Scientist: The target is a PilZ domain-containing protein from Exiguobacterium, with this sequence: MKIKRNESFRYQFDQPVSGEFYLVKEGRRTPVGSMKIHNLSPSGMAIATPLKLPIDRSMSIVVEFSLLPGLEPLKLNGRILHEKWLDDQRLYGILLETMKEEQQQIIDMIKQFVKTTS

The starting nanobody, numbered sequentially along its chain, is: QGQLVESGGGLVQPGGSLRLSCADAGSLSSINLMAWYRQAPGKERELVARISFVGLTKYADFVKGRFTISRDNAKSTLYLQMNSLKPEDTAMYYCARFDYEGAGTTEYWGQGTRVTVSA

This is the structural model for those sequences.
Amino acid sequence: MKIKRNESFRYQFDQPVSGEFYLVKEGRRTPVGSMKIHNLSPSGMAIATPLKLPIDRSMSIVVEFSLLPGLEPLKLNGRILHEKWLDDQRLYGILLETMKEEQQQIIDMIKQFVKTTS
Amino acid sequence: QGQLVESGGGLVQPGGSLRLSCADAGSLSSINLMAWYRQAPGKERELVARISFVGLTKYADFVKGRFTISRDNAKSTLYLQMNSLKPEDTAMYYCARFDYEGAGTTEYWGQGTRVTVSA
């Protein structure tokens, strides 16, 4: 059986949200790096970092972030899909390998963020 | 784009072991997550374990180290090694693949293989 589910929304942050990441290849991980999250959806995000990241489909990225102070961060696996330049910034497009529960956690966190910051 | 086909289910005594396999005969997957789900009679389908294309795994709490998910990307095959089986593990076990290409997620589901754990 085949089911297609379309992504419903992508939230653009007015001020990028800080987070951390590391890369994984062949069971080895890099040191933790810093990132700024520019947008977020249940299955994707755009990040900026001073580090040059490889665009390599054999590599995974692990991201860790919280949109609100005091909440337990989300830790998600993903894949770096592309890089683009926007307004003198290098942005990386990240596919988040999320399932229904993680997608709902992202949705709930964004909703709470919007309520707290509006 | 083929159908996922599960095998390896059967009747086993408590404490026994089974190895489930799932063949993905119609696809060379490029970016995907694969998973085992189960559904007991009268219950909702629940995640058992998942594994990314690069081998990162996650297990449901009830697994408690008894099951091991693995995949062979060259053979397009997903496995579930099930040890220390309990009557509570009796369910239909489903193979699933989640493809993350394009503007959404495409889910592929198998027909399931039955696991019965009883004396």

All structures and binding effects here are predicted, and none is measured.

What does S52Y/E107Q do to the nanobody in the first round?

Colleague: Predicted binding is reduced. Binder E107, in CDR3, pairs its backbone with target I3, rests against I3 and R5, and forms a salt bridge with R5. Binder S52, in CDR2, only grazes target E97. The variant cannot be placed reliably, so its contacts are unknown. Lost charge or added bulk could be responsible.

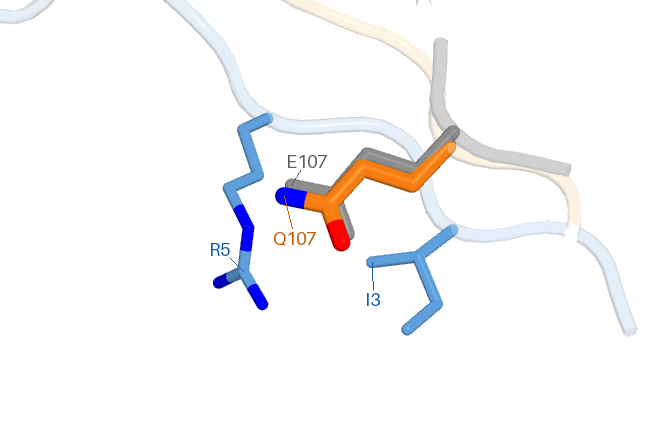
E107Q is overlaid on the earlier pose near target I3 and R5, with the old side chain gray, the new one orange and target residues blue. Dashes in these pictures mark polar contacts in a single prediction; only those that persist from model to model count as bonds in the text.

Scientist: What about changing that position alone, with E107V?

Colleague: That also reduces predicted binding, and no dependable pose emerges. Valine suits an extended backbone but, like glutamine, has no charge to offer target R5. This suggests the salt bridge matters. The starting design remains our template, the best so far, on which each swap is made.

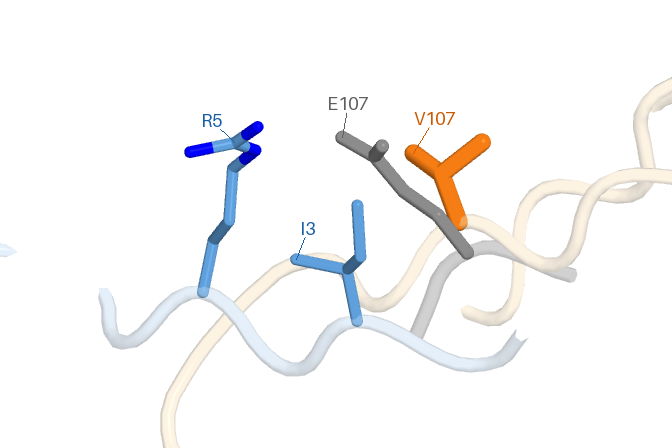
E107V is overlaid on the earlier pose beside target I3 and R5.

Scientist: How does I31T in CDR1 fare?

Colleague: It lowers predicted binding. Binder I31 lies against R79 on a target strand. Arginine has a hydrocarbon stem that can support nonpolar packing, and the smaller, more polar threonine may cover it less well, though the variant's placement is too uncertain to show this.

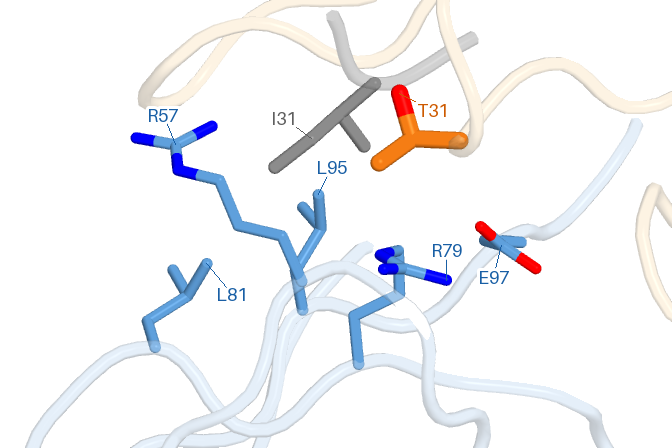
I31T is shown with target R57, R79, L81, L95 and E97.

Scientist: And Y100N in CDR3?

Colleague: Predicted binding falls. Binder Y100 leans on target L95 and E97 and hydrogen-bonds to the backbone of T98. There is no trustworthy pose for asparagine. It can form hydrogen bonds too, but probably lacks the reach and broad surface of the tyrosine ring.

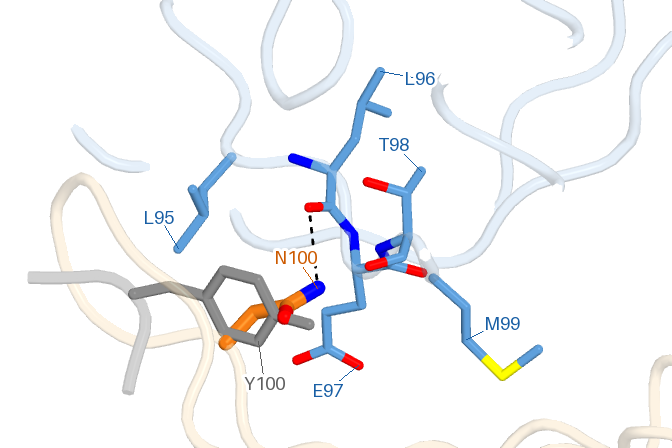
Y100N is shown beside target L95 through M99.

Scientist: What happens with R50K in CDR2?

Colleague: The swap reduces predicted binding. Binder R50 sits against target M99 and makes a salt bridge with E102 on a target helix. Lysine keeps the positive charge, yet the variant has no reliable placement. I infer that arginine's longer reach or flat, branched tip matters as well.

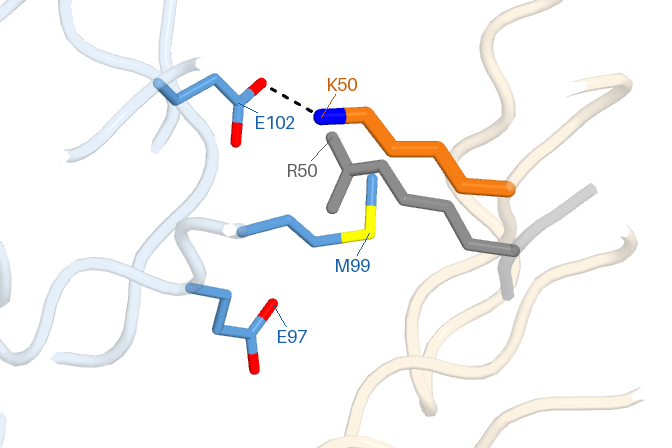
R50K is shown with target E97, M99 and E102.

Scientist: How about Y100S/Y108D, both in CDR3?

Colleague: Together they reduce predicted binding, leaving the pose unresolved. The swaps remove the ring that meets target L95 and E97 and the ring that lies on target K2. That fits the need for a large residue at binder position 100 suggested by Y100N, but the contribution of Y108D cannot be separated.

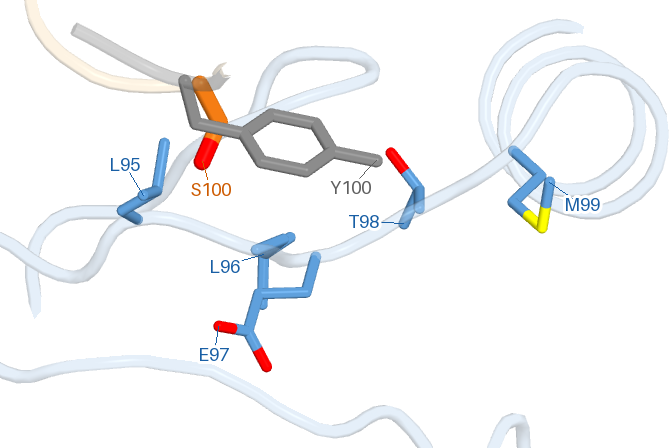
Y100S is overlaid on the earlier pose beside target L95 through M99.

Scientist: What comes of A35G/A103R?

Colleague: Predicted binding is reduced. Binder A35, in CDR1, has no consistent contact with the target, while A103, in CDR3, brushes target N6 and E7. Glycine might loosen the nanobody, or arginine might crowd the interface despite the nearby acidic E7. Without a credible pose, the contacts do not settle it.

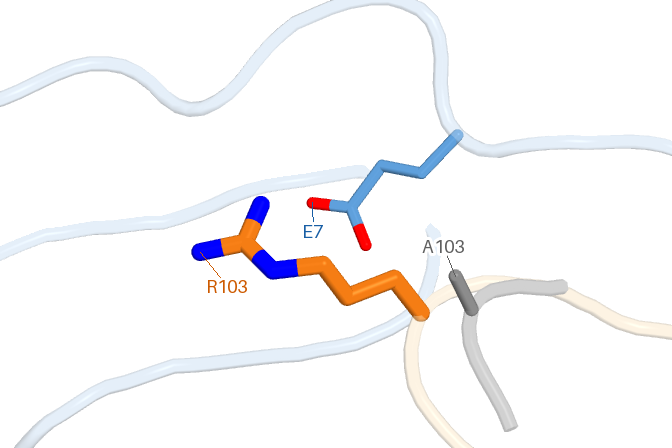
A103R is shown beside target E7.

Scientist: And the CDR2 pair V54N/L56S?

Colleague: This pair lowers predicted binding. Binder V54 lightly touches target S58, S60 and R79, and binder L56 rests on target N77. Both swaps trade nonpolar surface for polar groups, which may cost packing. The new arrangement is uncertain, and neither swap can be blamed alone.

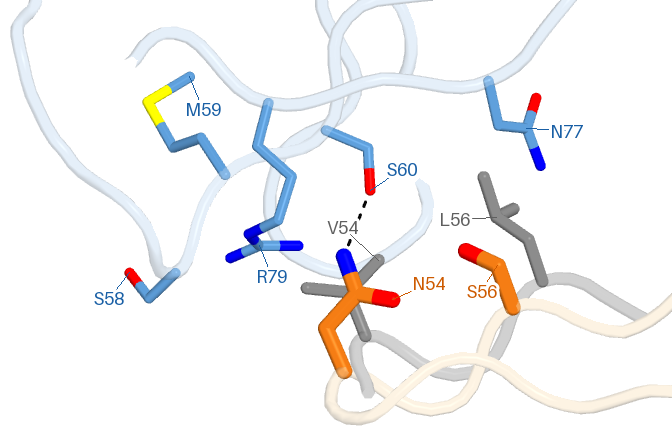
V54N/L56S is shown with target S58, M59, S60, N77 and R79.

Scientist: What does L33I in CDR1 do?

Colleague: It reduces predicted binding, so the starting design is still the template. Binder L33 gathers around target M99 along with binder Y37, L47, R50 and F98. Isoleucine is equally large but branches closer to the backbone. The variant yields no firm pose, so a poorer shape match to that methionine is only an inference.

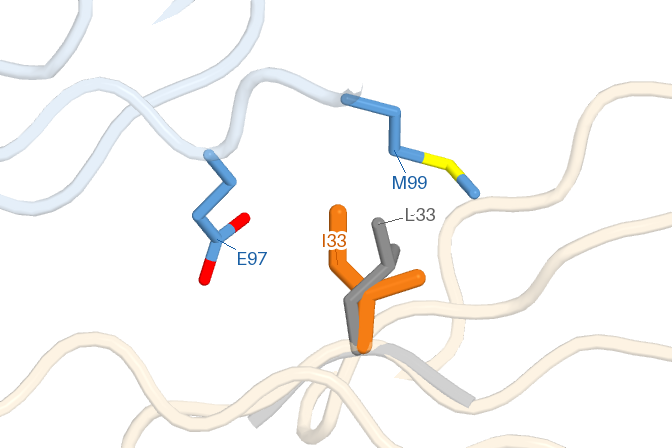
L33I is shown with target E97 and M99.

Scientist: How does S30D, in the same loop, turn out?

Colleague: Predicted binding is greatly improved. Binder S30 has no lasting contact with the target, whereas D30 forms a salt bridge with target R57 and hydrogen-bonds through its backbone to target R79. An acidic group suits this arginine-bearing patch, and the new contacts plausibly anchor CDR1. S30D joins the template.

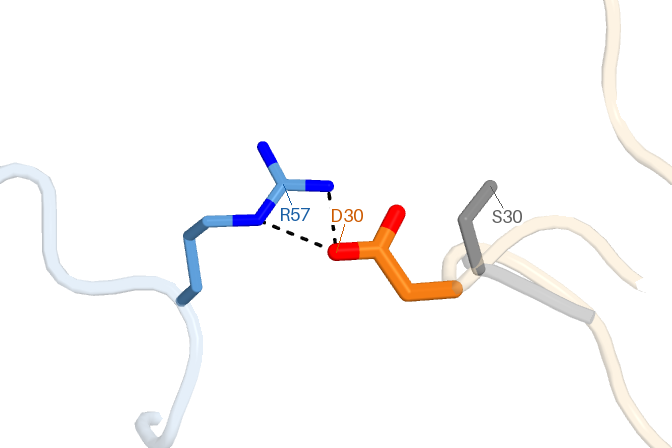
S30D is shown beside target R57.

Scientist: On that template, what about S52A/V54T in CDR2?

Colleague: Predicted binding improves, and both swaps carry forward. Binder position 52 just skims target E97 before and after. In this template V54 rests on target S58, while T54 also meets target M59 and R79 and hydrogen-bonds to S60. Nearby, binder L56 gains contact with target V24.

Threonine has roughly valine's shape but adds a hydroxyl, a natural partner for serine. The contacts make that a plausible explanation, although this round does not isolate either swap.

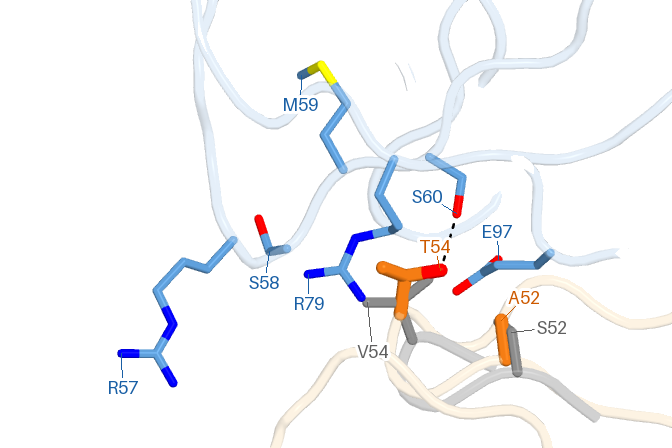
S52A/V54T is shown with target R57, S58, M59, S60, R79 and E97.

Scientist: What is the effect of D30Y?

Colleague: Predicted binding is about unchanged, and the template keeps D30. Tyrosine gives up the salt bridge with target R57 but lies against that residue instead, and the backbone hydrogen bond to target R79 persists. So negative charge seems dispensable here. What aspartate and tyrosine share, and serine lacks, is engagement with these arginines.

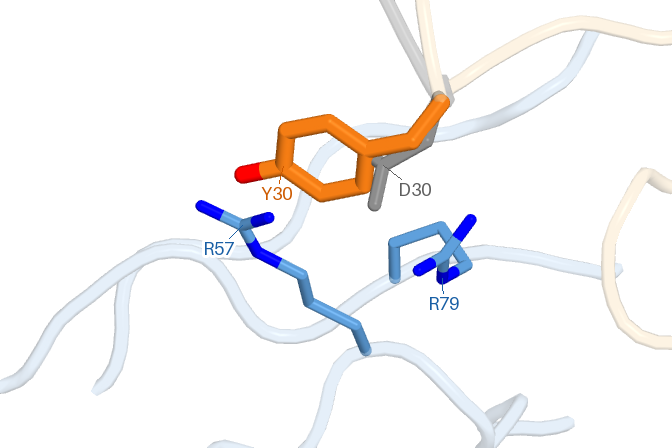
D30Y is shown with target R57 and R79.

Scientist: And L56I in CDR2?

Colleague: That reduces predicted binding, so L56 stays. Leucine and isoleucine both contact target V24, S60 and N77, but in the variant binder T54 loses its contact with target M59. The different branching may shift the loop, though the partners of position 56 do not themselves explain the decline.

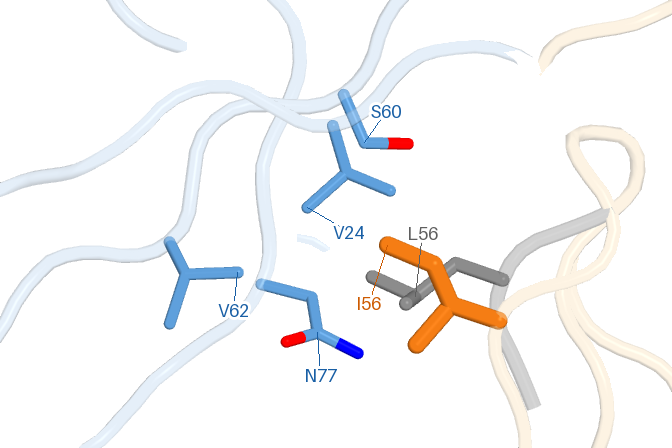
L56I is shown with target V24, S60, V62 and N77.

Scientist: What does Y108G in CDR3 give?

Colleague: It leaves predicted binding essentially the same. Binder Y108 lies on target K2, whereas glycine only brushes M1 and K2, and neighboring binder W109 stops packing against target M1. The ring apparently contributes little overall, so a visible contact need not be an important one. The template retains Y108.

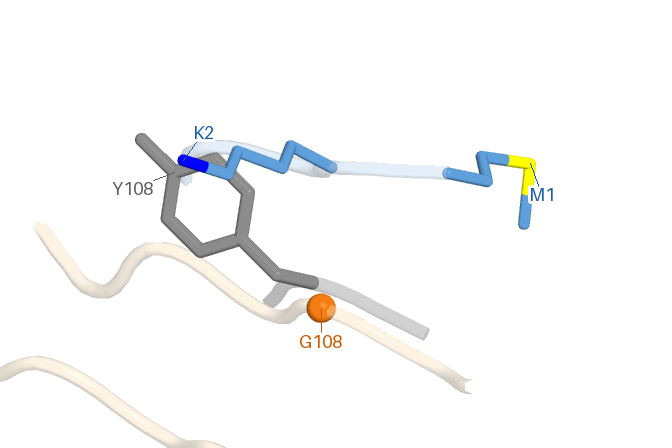
Y108G is shown with target M1 and K2.

Scientist: How about E101S, also in CDR3?

Colleague: Predicted binding is improved, and S101 enters the template. Binder E101 has no stable target contact, and serine makes only a glancing one with target L95. Meanwhile, binder framework residue L47 loses contact with target M99. These changes do not readily explain the gain. Removing an unpaired charge near the interface might help, but that is conjecture.

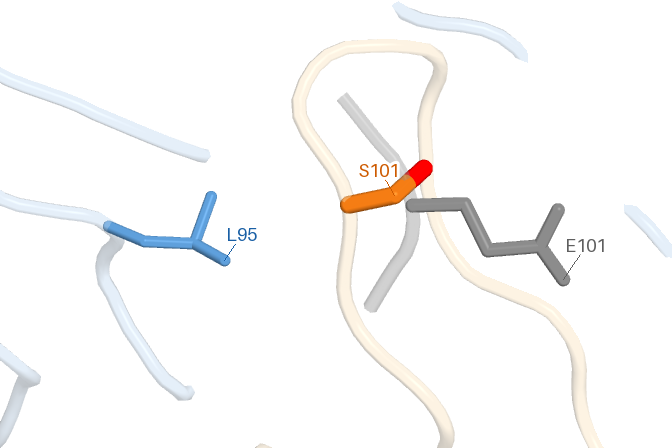
E101S is shown beside target L95.

Scientist: With S101 in place, what does L56I do?

Colleague: Predicted binding is again reduced, and the template keeps leucine. Either side chain meets target V24, S60 and N77, and binder L47 even regains its contact with target M99 in the variant. The contacts leave the loss unexplained, but seeing it in both backgrounds suggests that leucine's shape fits better.

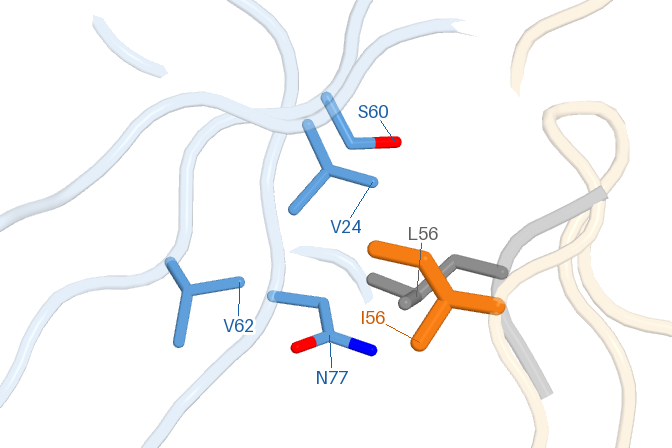
L56I is shown among target V24, S60, V62 and N77.

Scientist: Which design is best overall?

Colleague: The one carrying S30D/S52A/V54T/E101S. Its predicted binding is greatly improved over the start, and its interface is modelled with confidence. Its sequence is: QGQLVESGGGLVQPGGSLRLSCADAGSLSDINLMAWYRQAPGKERELVARIAFTGLTKYADFVKGRFTISRDNAKSTLYLQMNSLKPEDTAMYYCARFDYSGAGTTEYWGQGTRVTVSA

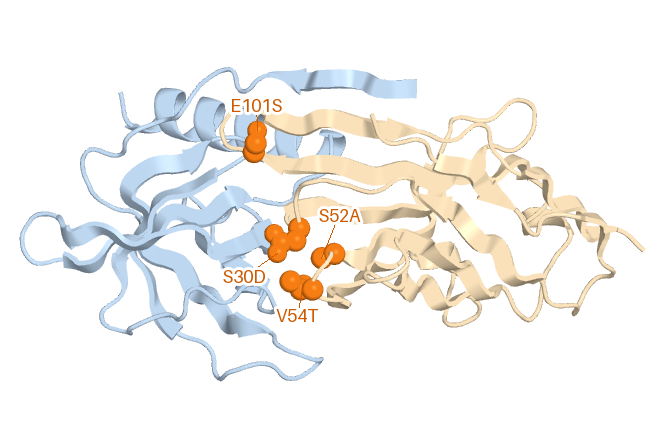
The whole final complex shows the target in pale blue and the binder in pale orange, with side chains that differ from the start as orange spheres.

Scientist: So what does this target want from a binder?

Colleague: In CDR1, the predictions favor a residue at position 30 that engages target R57 and R79. Aspartate forms salt bridges with both in the final model, although tyrosine does about as well where tried. Beside it, they favor nonpolar I31 against target R79 and L95, and L33 against target E97 and M99.

In CDR2, they favor arginine at 50, spanning target M99 and E102, and leucine at 56, against target V24, S60 and N77. Threonine at 54 offers both packing and a hydrogen bond to target S60, and is favored together with alanine at 52.

In CDR3, the preferred design sets aromatic F98 on target M99 and Y100 on target L95, E97 and T98, followed by a small, neutral serine at 101. Binder A103, T105, E107 and framework W109 then pair backbone to backbone with target E7, R5, I3 and M1, respectively. Glutamate is favored at 107, where it also meets the charge of target R5, while position 108 can do without its ring.

The predictions argue against neutral replacements at 107 and smaller polar residues at 31 or 100. They also caution against assuming that similar side chains are interchangeable, since R50K, L33I and L56I each reduce predicted binding.